Substitutions in a minibinder against a C2 domain-containing protein

The target was a C2 domain-containing protein from Mesangiospermae.

Target sequence: MVDRLLGILKVRVLRGVDLAVRDFLRSSDPYVILRMGKQKLKTRVISRSVNPEWNEELTLTVENPSLPIKLEVYDKDTFSFDDPMGKAEFDIRTLFEVVQMNLEGLPDGCVITKLMPNRQNCLAEESVIRLENGSVLQDMFLRLRKVECGEIELQLKWMNIPNGRSASLQDYL

Starting binder sequence: MKKKYYIKINKNIIPTIPIAIVYDDNTVTVYARKSWGLYVNFSVKIEDIKKFLKKYKEISEEEFYKILKKIQ

Predicted structure:
């Protein structure tokens, strides 16, 4: 039973860009793992590409928006353990704060704020938080770490859940 | 340029309630702050200003700037 479910985060893993080669044939069979707390999700494997286009939506439940989301990329290997192809980390604190502002009546595509790349985050370029059909979305390009190259493009979408009682609004002050 | 001042009708706890300036060309500048976290300040042109304002209440310029000082 979930006492403090705050919402649902839809993470669309759009694509990888210039991912590391881990295959004998100058390619890789990449897939993505997302972790948030005890939740672990993964995409399908895309065969023989370093520019995979997953366009796959993974769904996280959010009880604690302060927990980081960890992203790892692996090369599927038939005969041994899968090889790491880099990792990144991000959080959803800013996205969640925008959700809590309850901004209504604004046109689709309205940019609410932007997060900038810096030494402390994995952003490869500015990350826009915007509105689309009344939903708050965040566009992200992540530079993979612990690997020679590669970026992952994501899109986050927050989904509200009808809230029963008092705890949710009070917990965010 | 003529402008009017608004505050969003919202169930959330102040000061998280957005405020806005609406200009006569239907440009709207929205200001909001979530406690000690995110501060937003953005402008957008609204095609249907009457629909947008259904969720807002007009306030005086004096009251607007009092609130703005708190959230900046």

All structures and effects on binding came from computational prediction, and none was measured.

The first variant combined N to Q at position 10, L to K at position 38 and V to Y at position 44, and it was predicted to impair binding greatly relative to the starting design. Binder L38 had rested against target T94, E97 and M101, and binder V44 against target P107 and C110. Charge at the former site or bulk at the latter may have been disruptive, but the variant could not be placed reliably.

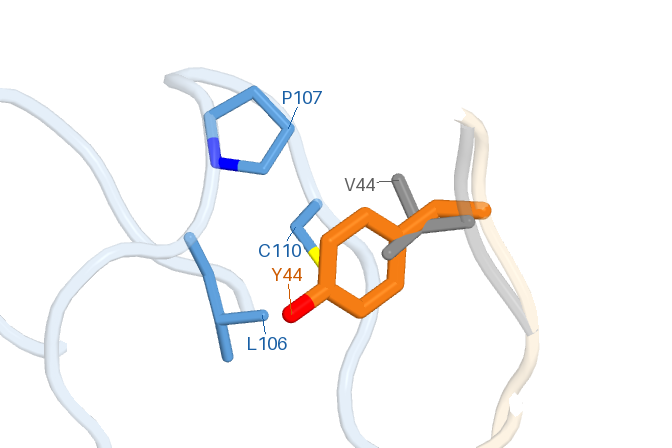
V to Y at position 44, overlaid on the earlier pose near target L106, P107 and C110, with the old side chain gray, the new one orange and target residues blue. Here and below, any dashes link polar atoms that lie close in one sampled model; the text follows the consensus of the predictions, so the two can differ.

In models of the complex, a variant with K to P at position 34, F to D at position 42 and K to I at position 45 bound less favorably than the current lead, still the starting design. Binder F42 had nestled among target L103, L106, C110 and I112, whereas D42 made no lasting contact, and the binder shifted. Carboxylate suits such a hydrophobic patch poorly, though proline in a strand could also have contributed.

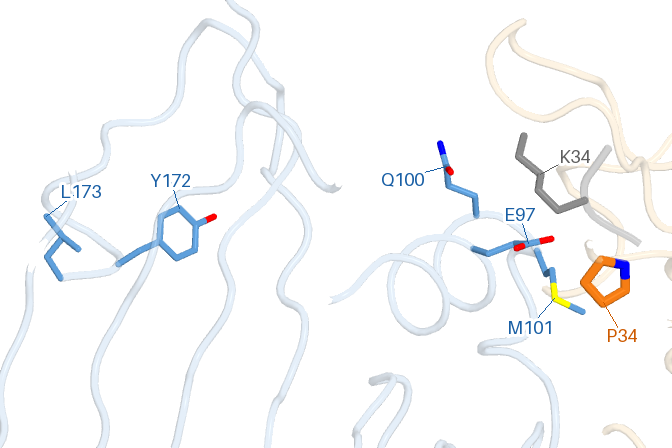
K to P at position 34, with target E97, Q100 and M101.

For K to E at position 34 alone, the prediction was much looser binding. Binder K34 had lain against target E97 and Q100, and the variant had no dependable pose. Repulsion between the new glutamate and target E97 was a plausible cause.

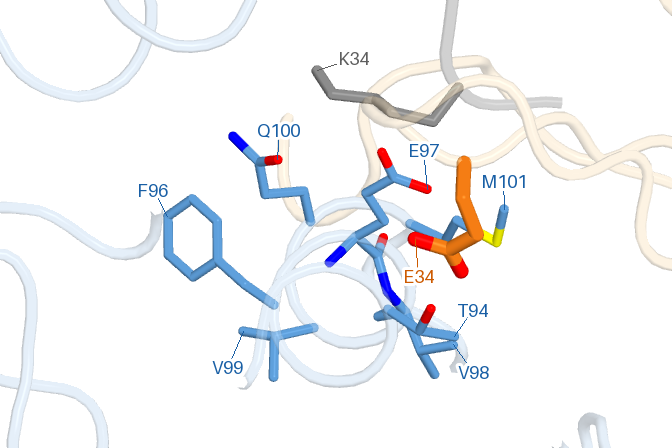
K to E at position 34, overlaid on the earlier pose near target E97, Q100 and M101.

Incorporating R to V at position 33, V to M at position 40 and F to S at position 52 was expected to reduce affinity sharply. Binder V40 had touched target M101 and I112, and binder F52 had covered target G105 and L106. With no trustworthy pose, the effects of lengthening one side chain and shrinking another could not be separated.

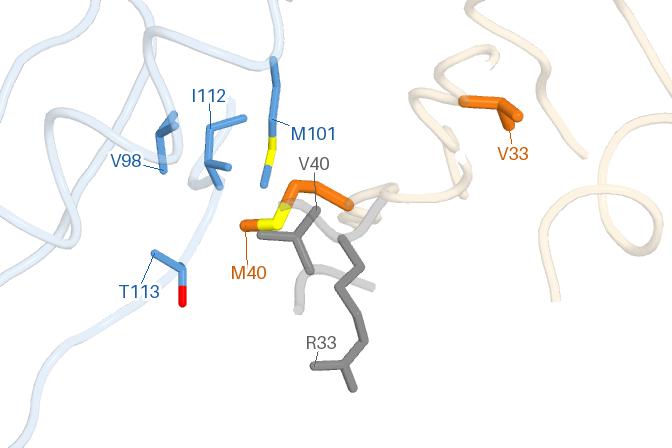
V to M at position 40 and R to V at position 33, with target V98, M101, I112 and T113.

In the presence of L to I at position 38, predicted binding was diminished. Binder I38 still touched target T94 and E97, but lacked leucine's contact with M101 and its backbone hydrogen bond to E97, and the pose moved. Since these side chains are isomers, shape probably mattered, with isoleucine branching closer to the backbone.

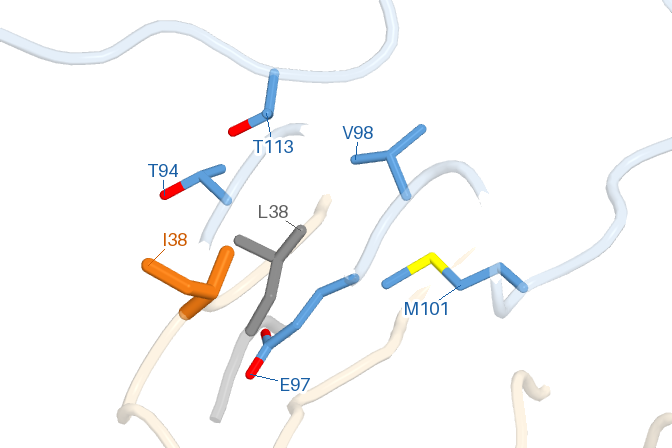
L to I at position 38, with target T94, E97 and M101.

When A to L at position 32, R to M at position 33 and F to M at position 52 were made together, predicted binding fell steeply. Binder A32 had sat against target M101, perhaps leaving little room for leucine. No reliable pose emerged to support that idea or rule out the other substitutions.

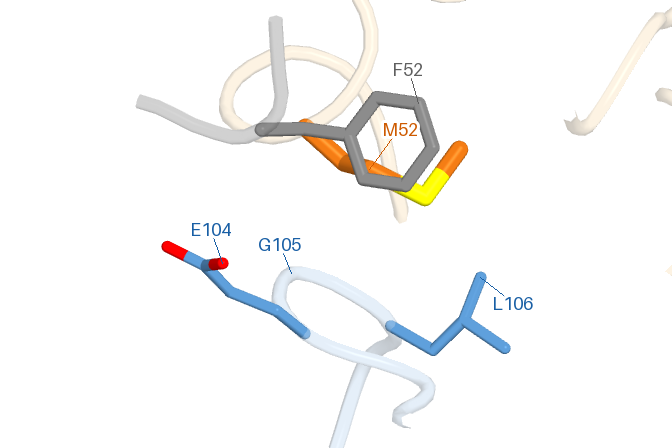
F to M at position 52, with target E104, G105 and L106.

The next variant modeled carried P to V at position 18, W to A at position 36 and V to T at position 44, and it appeared to enhance binding. Binder V18 still touched target L103, binder T44 still met target P107 and C110, and position 36 had no stable contact before or after. Binder K8 even lost its salt bridge to target E104, so the contacts did not explain the gain. All three substitutions were carried forward in the new lead.

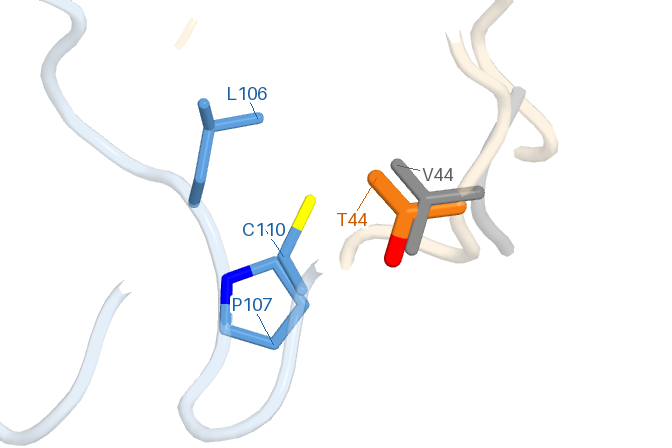
V to T at position 44, with target L106, P107 and C110.

In the modeled complex, the variant with F to Y at position 42 bound far less favorably than the current lead. Of phenylalanine's target partners, L103, L106, C110 and I112, tyrosine kept only C110. The added hydroxyl probably had neither room nor a polar partner in this patch, echoing the earlier loss of contact with aspartate.

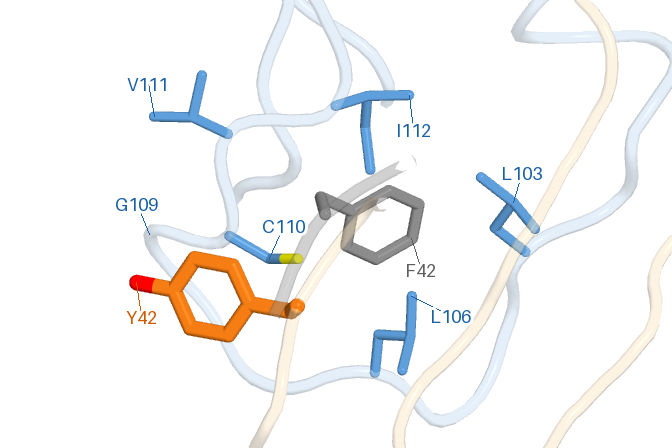
F to Y at position 42, with target L103, L106, C110 and I112.

With G to A at position 37, predicted binding was about level with the current lead. Binder G37 had only grazed target E97, and alanine made no persistent contact. Binder S35 gained a hydrogen bond to target E97 while binder L38 lost one, perhaps an even exchange. The substitution was not kept.

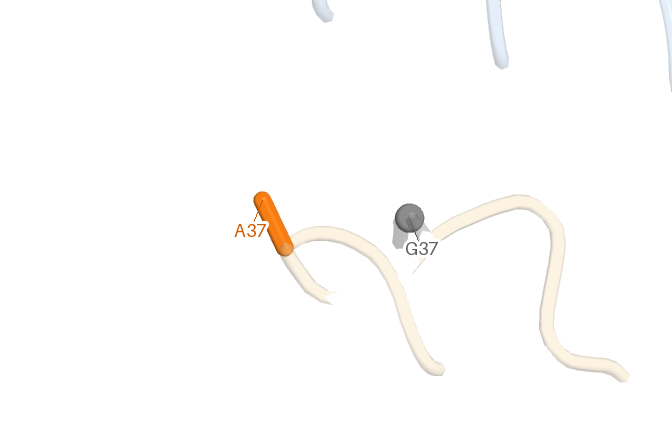
G to A at position 37, with the old binder overlaid on the new pose and no target residue close enough to draw.

Introducing K to R at position 8 was predicted to boost affinity. Binder K8 had hydrogen-bonded to the backbone of target N102, and R8 reached the backbone of M101 as well. Arginine's broad guanidinium group can bridge neighboring carbonyls, which may have helped in this version of the binder. This variant became the current lead.

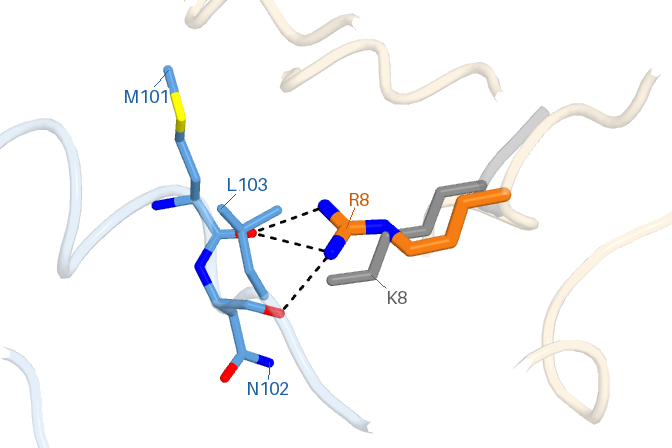
K to R at position 8, with target M101, N102 and L103.

With K to T at position 34 and I to V at position 46 present, modeled binding was enhanced. Binder T34 gave up lysine's contacts with target Q100, hydrogen-bonded to E97 and touched M101, while binder V46 only brushed target L106, where isoleucine had packed. Binder N10 and N12 also gained hydrogen bonds to the target backbone. Threonine offers a hydrogen bond donor without glutamate's negative charge, a plausible advantage beside target E97, but neither substitution was tested alone. Both entered the current lead.

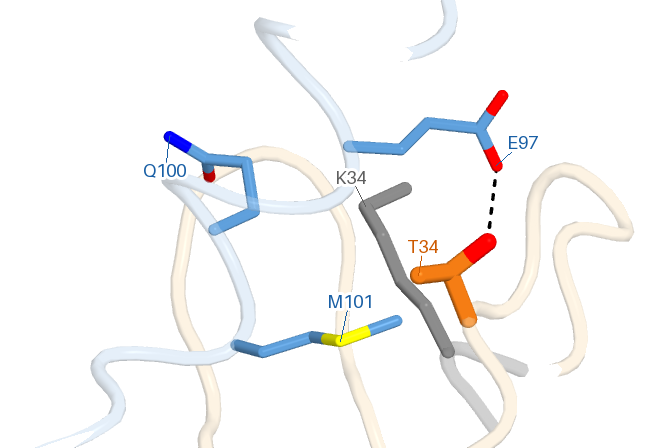
K to T at position 34, with target E97, Q100 and M101.

Making T to I at position 16, K to H at position 51 and F to S at position 52 lowered predicted binding. Binder position 16 moved from target Q100 and M101 to E97, and binder positions 51 and 52 left the target's G105 and L106 region for E104. Binder S52 formed hydrogen bonds there, but these apparently did not make up for the lost packing and the backbone bonds that binder R8 and N10 gave up.

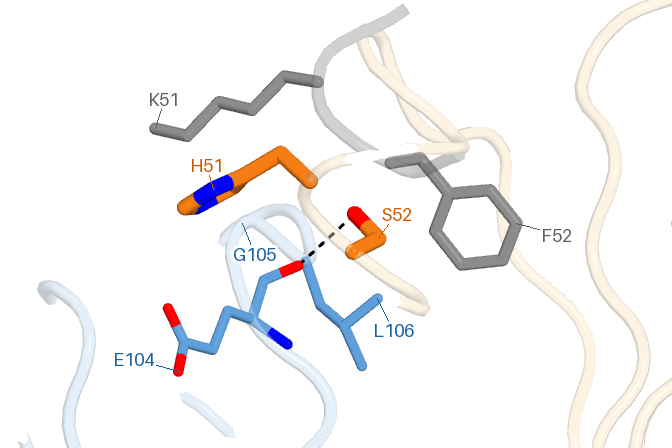
F to S at position 52 and K to H at position 51, with target E104, G105 and L106.

Modeled next was A to E at position 32, which appeared to impair binding severely. Binder E32 still touched target M101, but binder I13 lost its contact with target L6 and its backbone bond to target Q100. A larger, charged side chain beside methionine may have unsettled the surrounding interface. Together with the earlier leucine variant, this suggested a preference for a small residue.

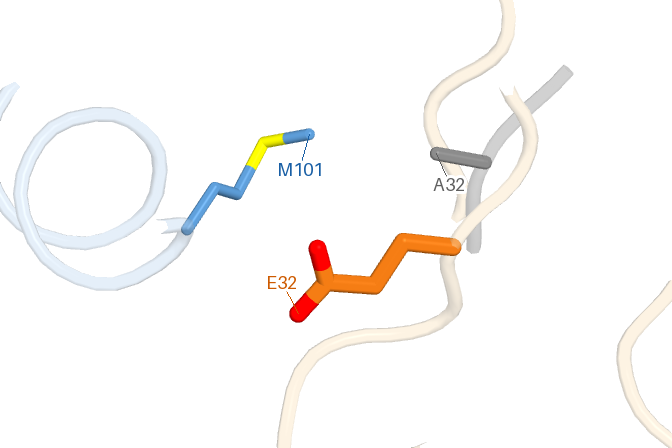
A to E at position 32, with target M101.

In the computed complex, the variant with R to K at position 8 bound about as favorably as the current lead. This time lysine reached the backbone of both target M101 and N102, just as arginine did. Arginine's earlier advantage therefore seemed to depend on the rest of the binder. R8 was retained.

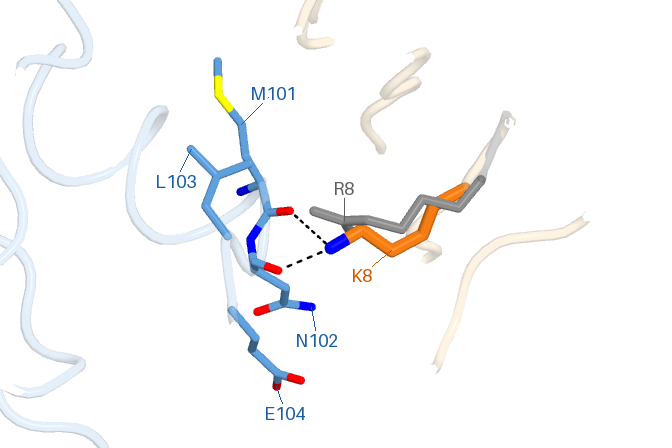
R to K at position 8, with target M101, N102, L103 and E104.

For I to T at position 14 with V to A at position 18, the prediction was looser binding. Binder I14 had packed against target F96 and Q100 and formed a backbone hydrogen bond to Q100, whereas T14 kept only the Q100 packing. Binder position 18 lost a marginal contact with target M101, and binder N10 and N12 lost bonds to the target backbone. Removing hydrophobic bulk may have loosened this region, though either substitution could have been responsible.

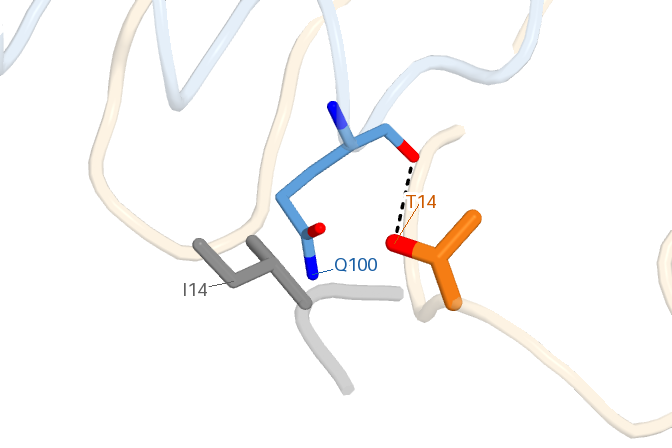
I to T at position 14 near target Q100, with the old binder overlaid on the new pose.

Incorporating F to I at position 52 was expected to leave affinity roughly unchanged. Binder I52 covered target G105 and L106 as phenylalanine had, suggesting that an aromatic ring was unnecessary. Binder K55 lost its salt bridge to target E104, while binder N12 gained a hydrogen bond to target N102. The current lead kept F52.

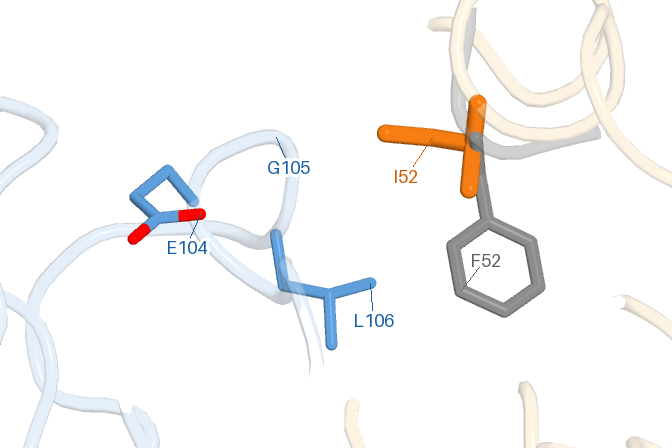
F to I at position 52, with target E104, G105 and L106.

In the presence of V to W at position 40 and T to I at position 44, predicted binding was greatly diminished. Binder W40 spread onto target L103, L106 and C110, all partners of binder F42, which lost its contact with target I112. Binder I44 no longer touched target C110. Tryptophan may have crowded an already filled patch, although its effect was not isolated.

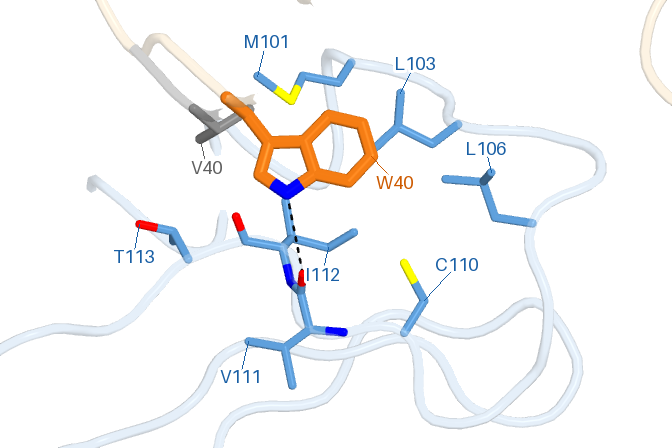
V to W at position 40, with target M101, L103, L106, C110 and I112.

When L to D at position 38, F to M at position 42 and F to Y at position 52 were combined, predicted binding went down. Binder D38 hydrogen-bonded to target T94 but lost E97 and M101, as might be expected of a short acidic side chain near a glutamate. Binder M42 did not reach target L103, while binder Y52 preserved the contacts with target G105 and L106. Positions 38 and 42 were thus the likelier causes.

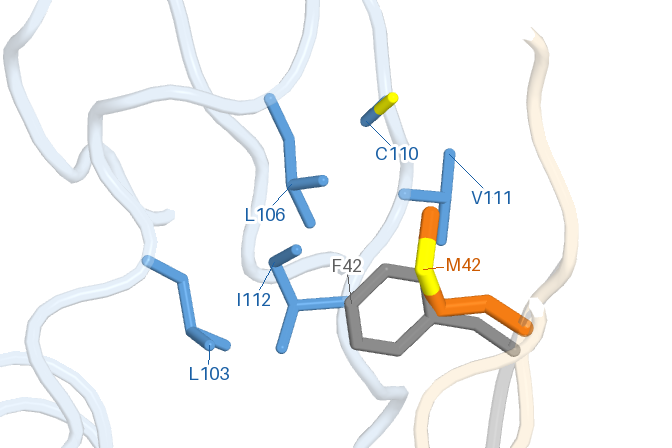
F to M at position 42, with target L103, L106, C110 and I112.

The best design overall differed from the start by R8, V18, T34, A36, T44 and V46. It was predicted to bind far better than the starting design, with a confidently modeled interface.

Final binder sequence: MKKKYYIRINKNIIPTIVIAIVYDDNTVTVYARTSAGLYVNFSTKVEDIKKFLKKYKEISEEEFYKILKKIQ

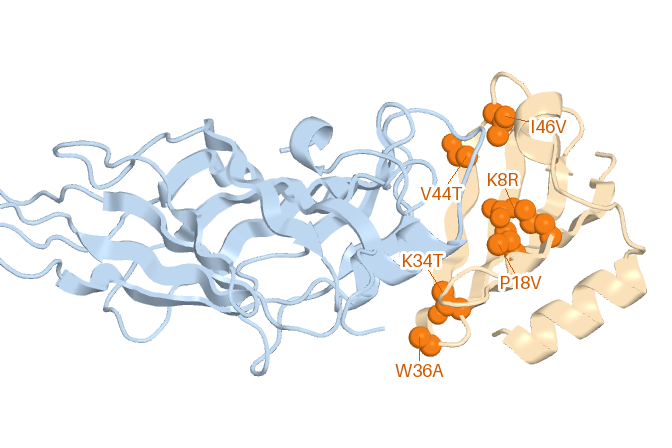
The whole final complex, with the target pale blue, the binder pale orange and side chains that differ from the start as orange spheres.

Taken together, the predictions favored a closely fitted, mostly hydrophobic binder strand across the target's surface from T94 to T113. Binder L38 lay against target T94, E97 and M101, binder V40 against target M101, I112 and T113, and binder F42 among target L103, L106, C110 and I112. Even close relatives fared poorly at positions 38 and 42. Small side chains were favored at binder position 32, against target M101, and at position 44, against target P107 and C110. At binder position 52, either phenylalanine or isoleucine served to cover target G105 and L106.

Around that core, the predictions favored arginine or lysine at binder position 8 and hydrogen bonds from binder positions 8, 10, 12, 13 and 14 to the target's Q100 to N102 stretch. The preferred design also had hydrophobic I14 against target F96 and neutral, polar T34 beside target E97. The features to avoid were acidic side chains near target E97 and M101, polar groups at binder position 42 and, more tentatively because those substitutions came in combinations, extra bulk at binder positions 40 and 44.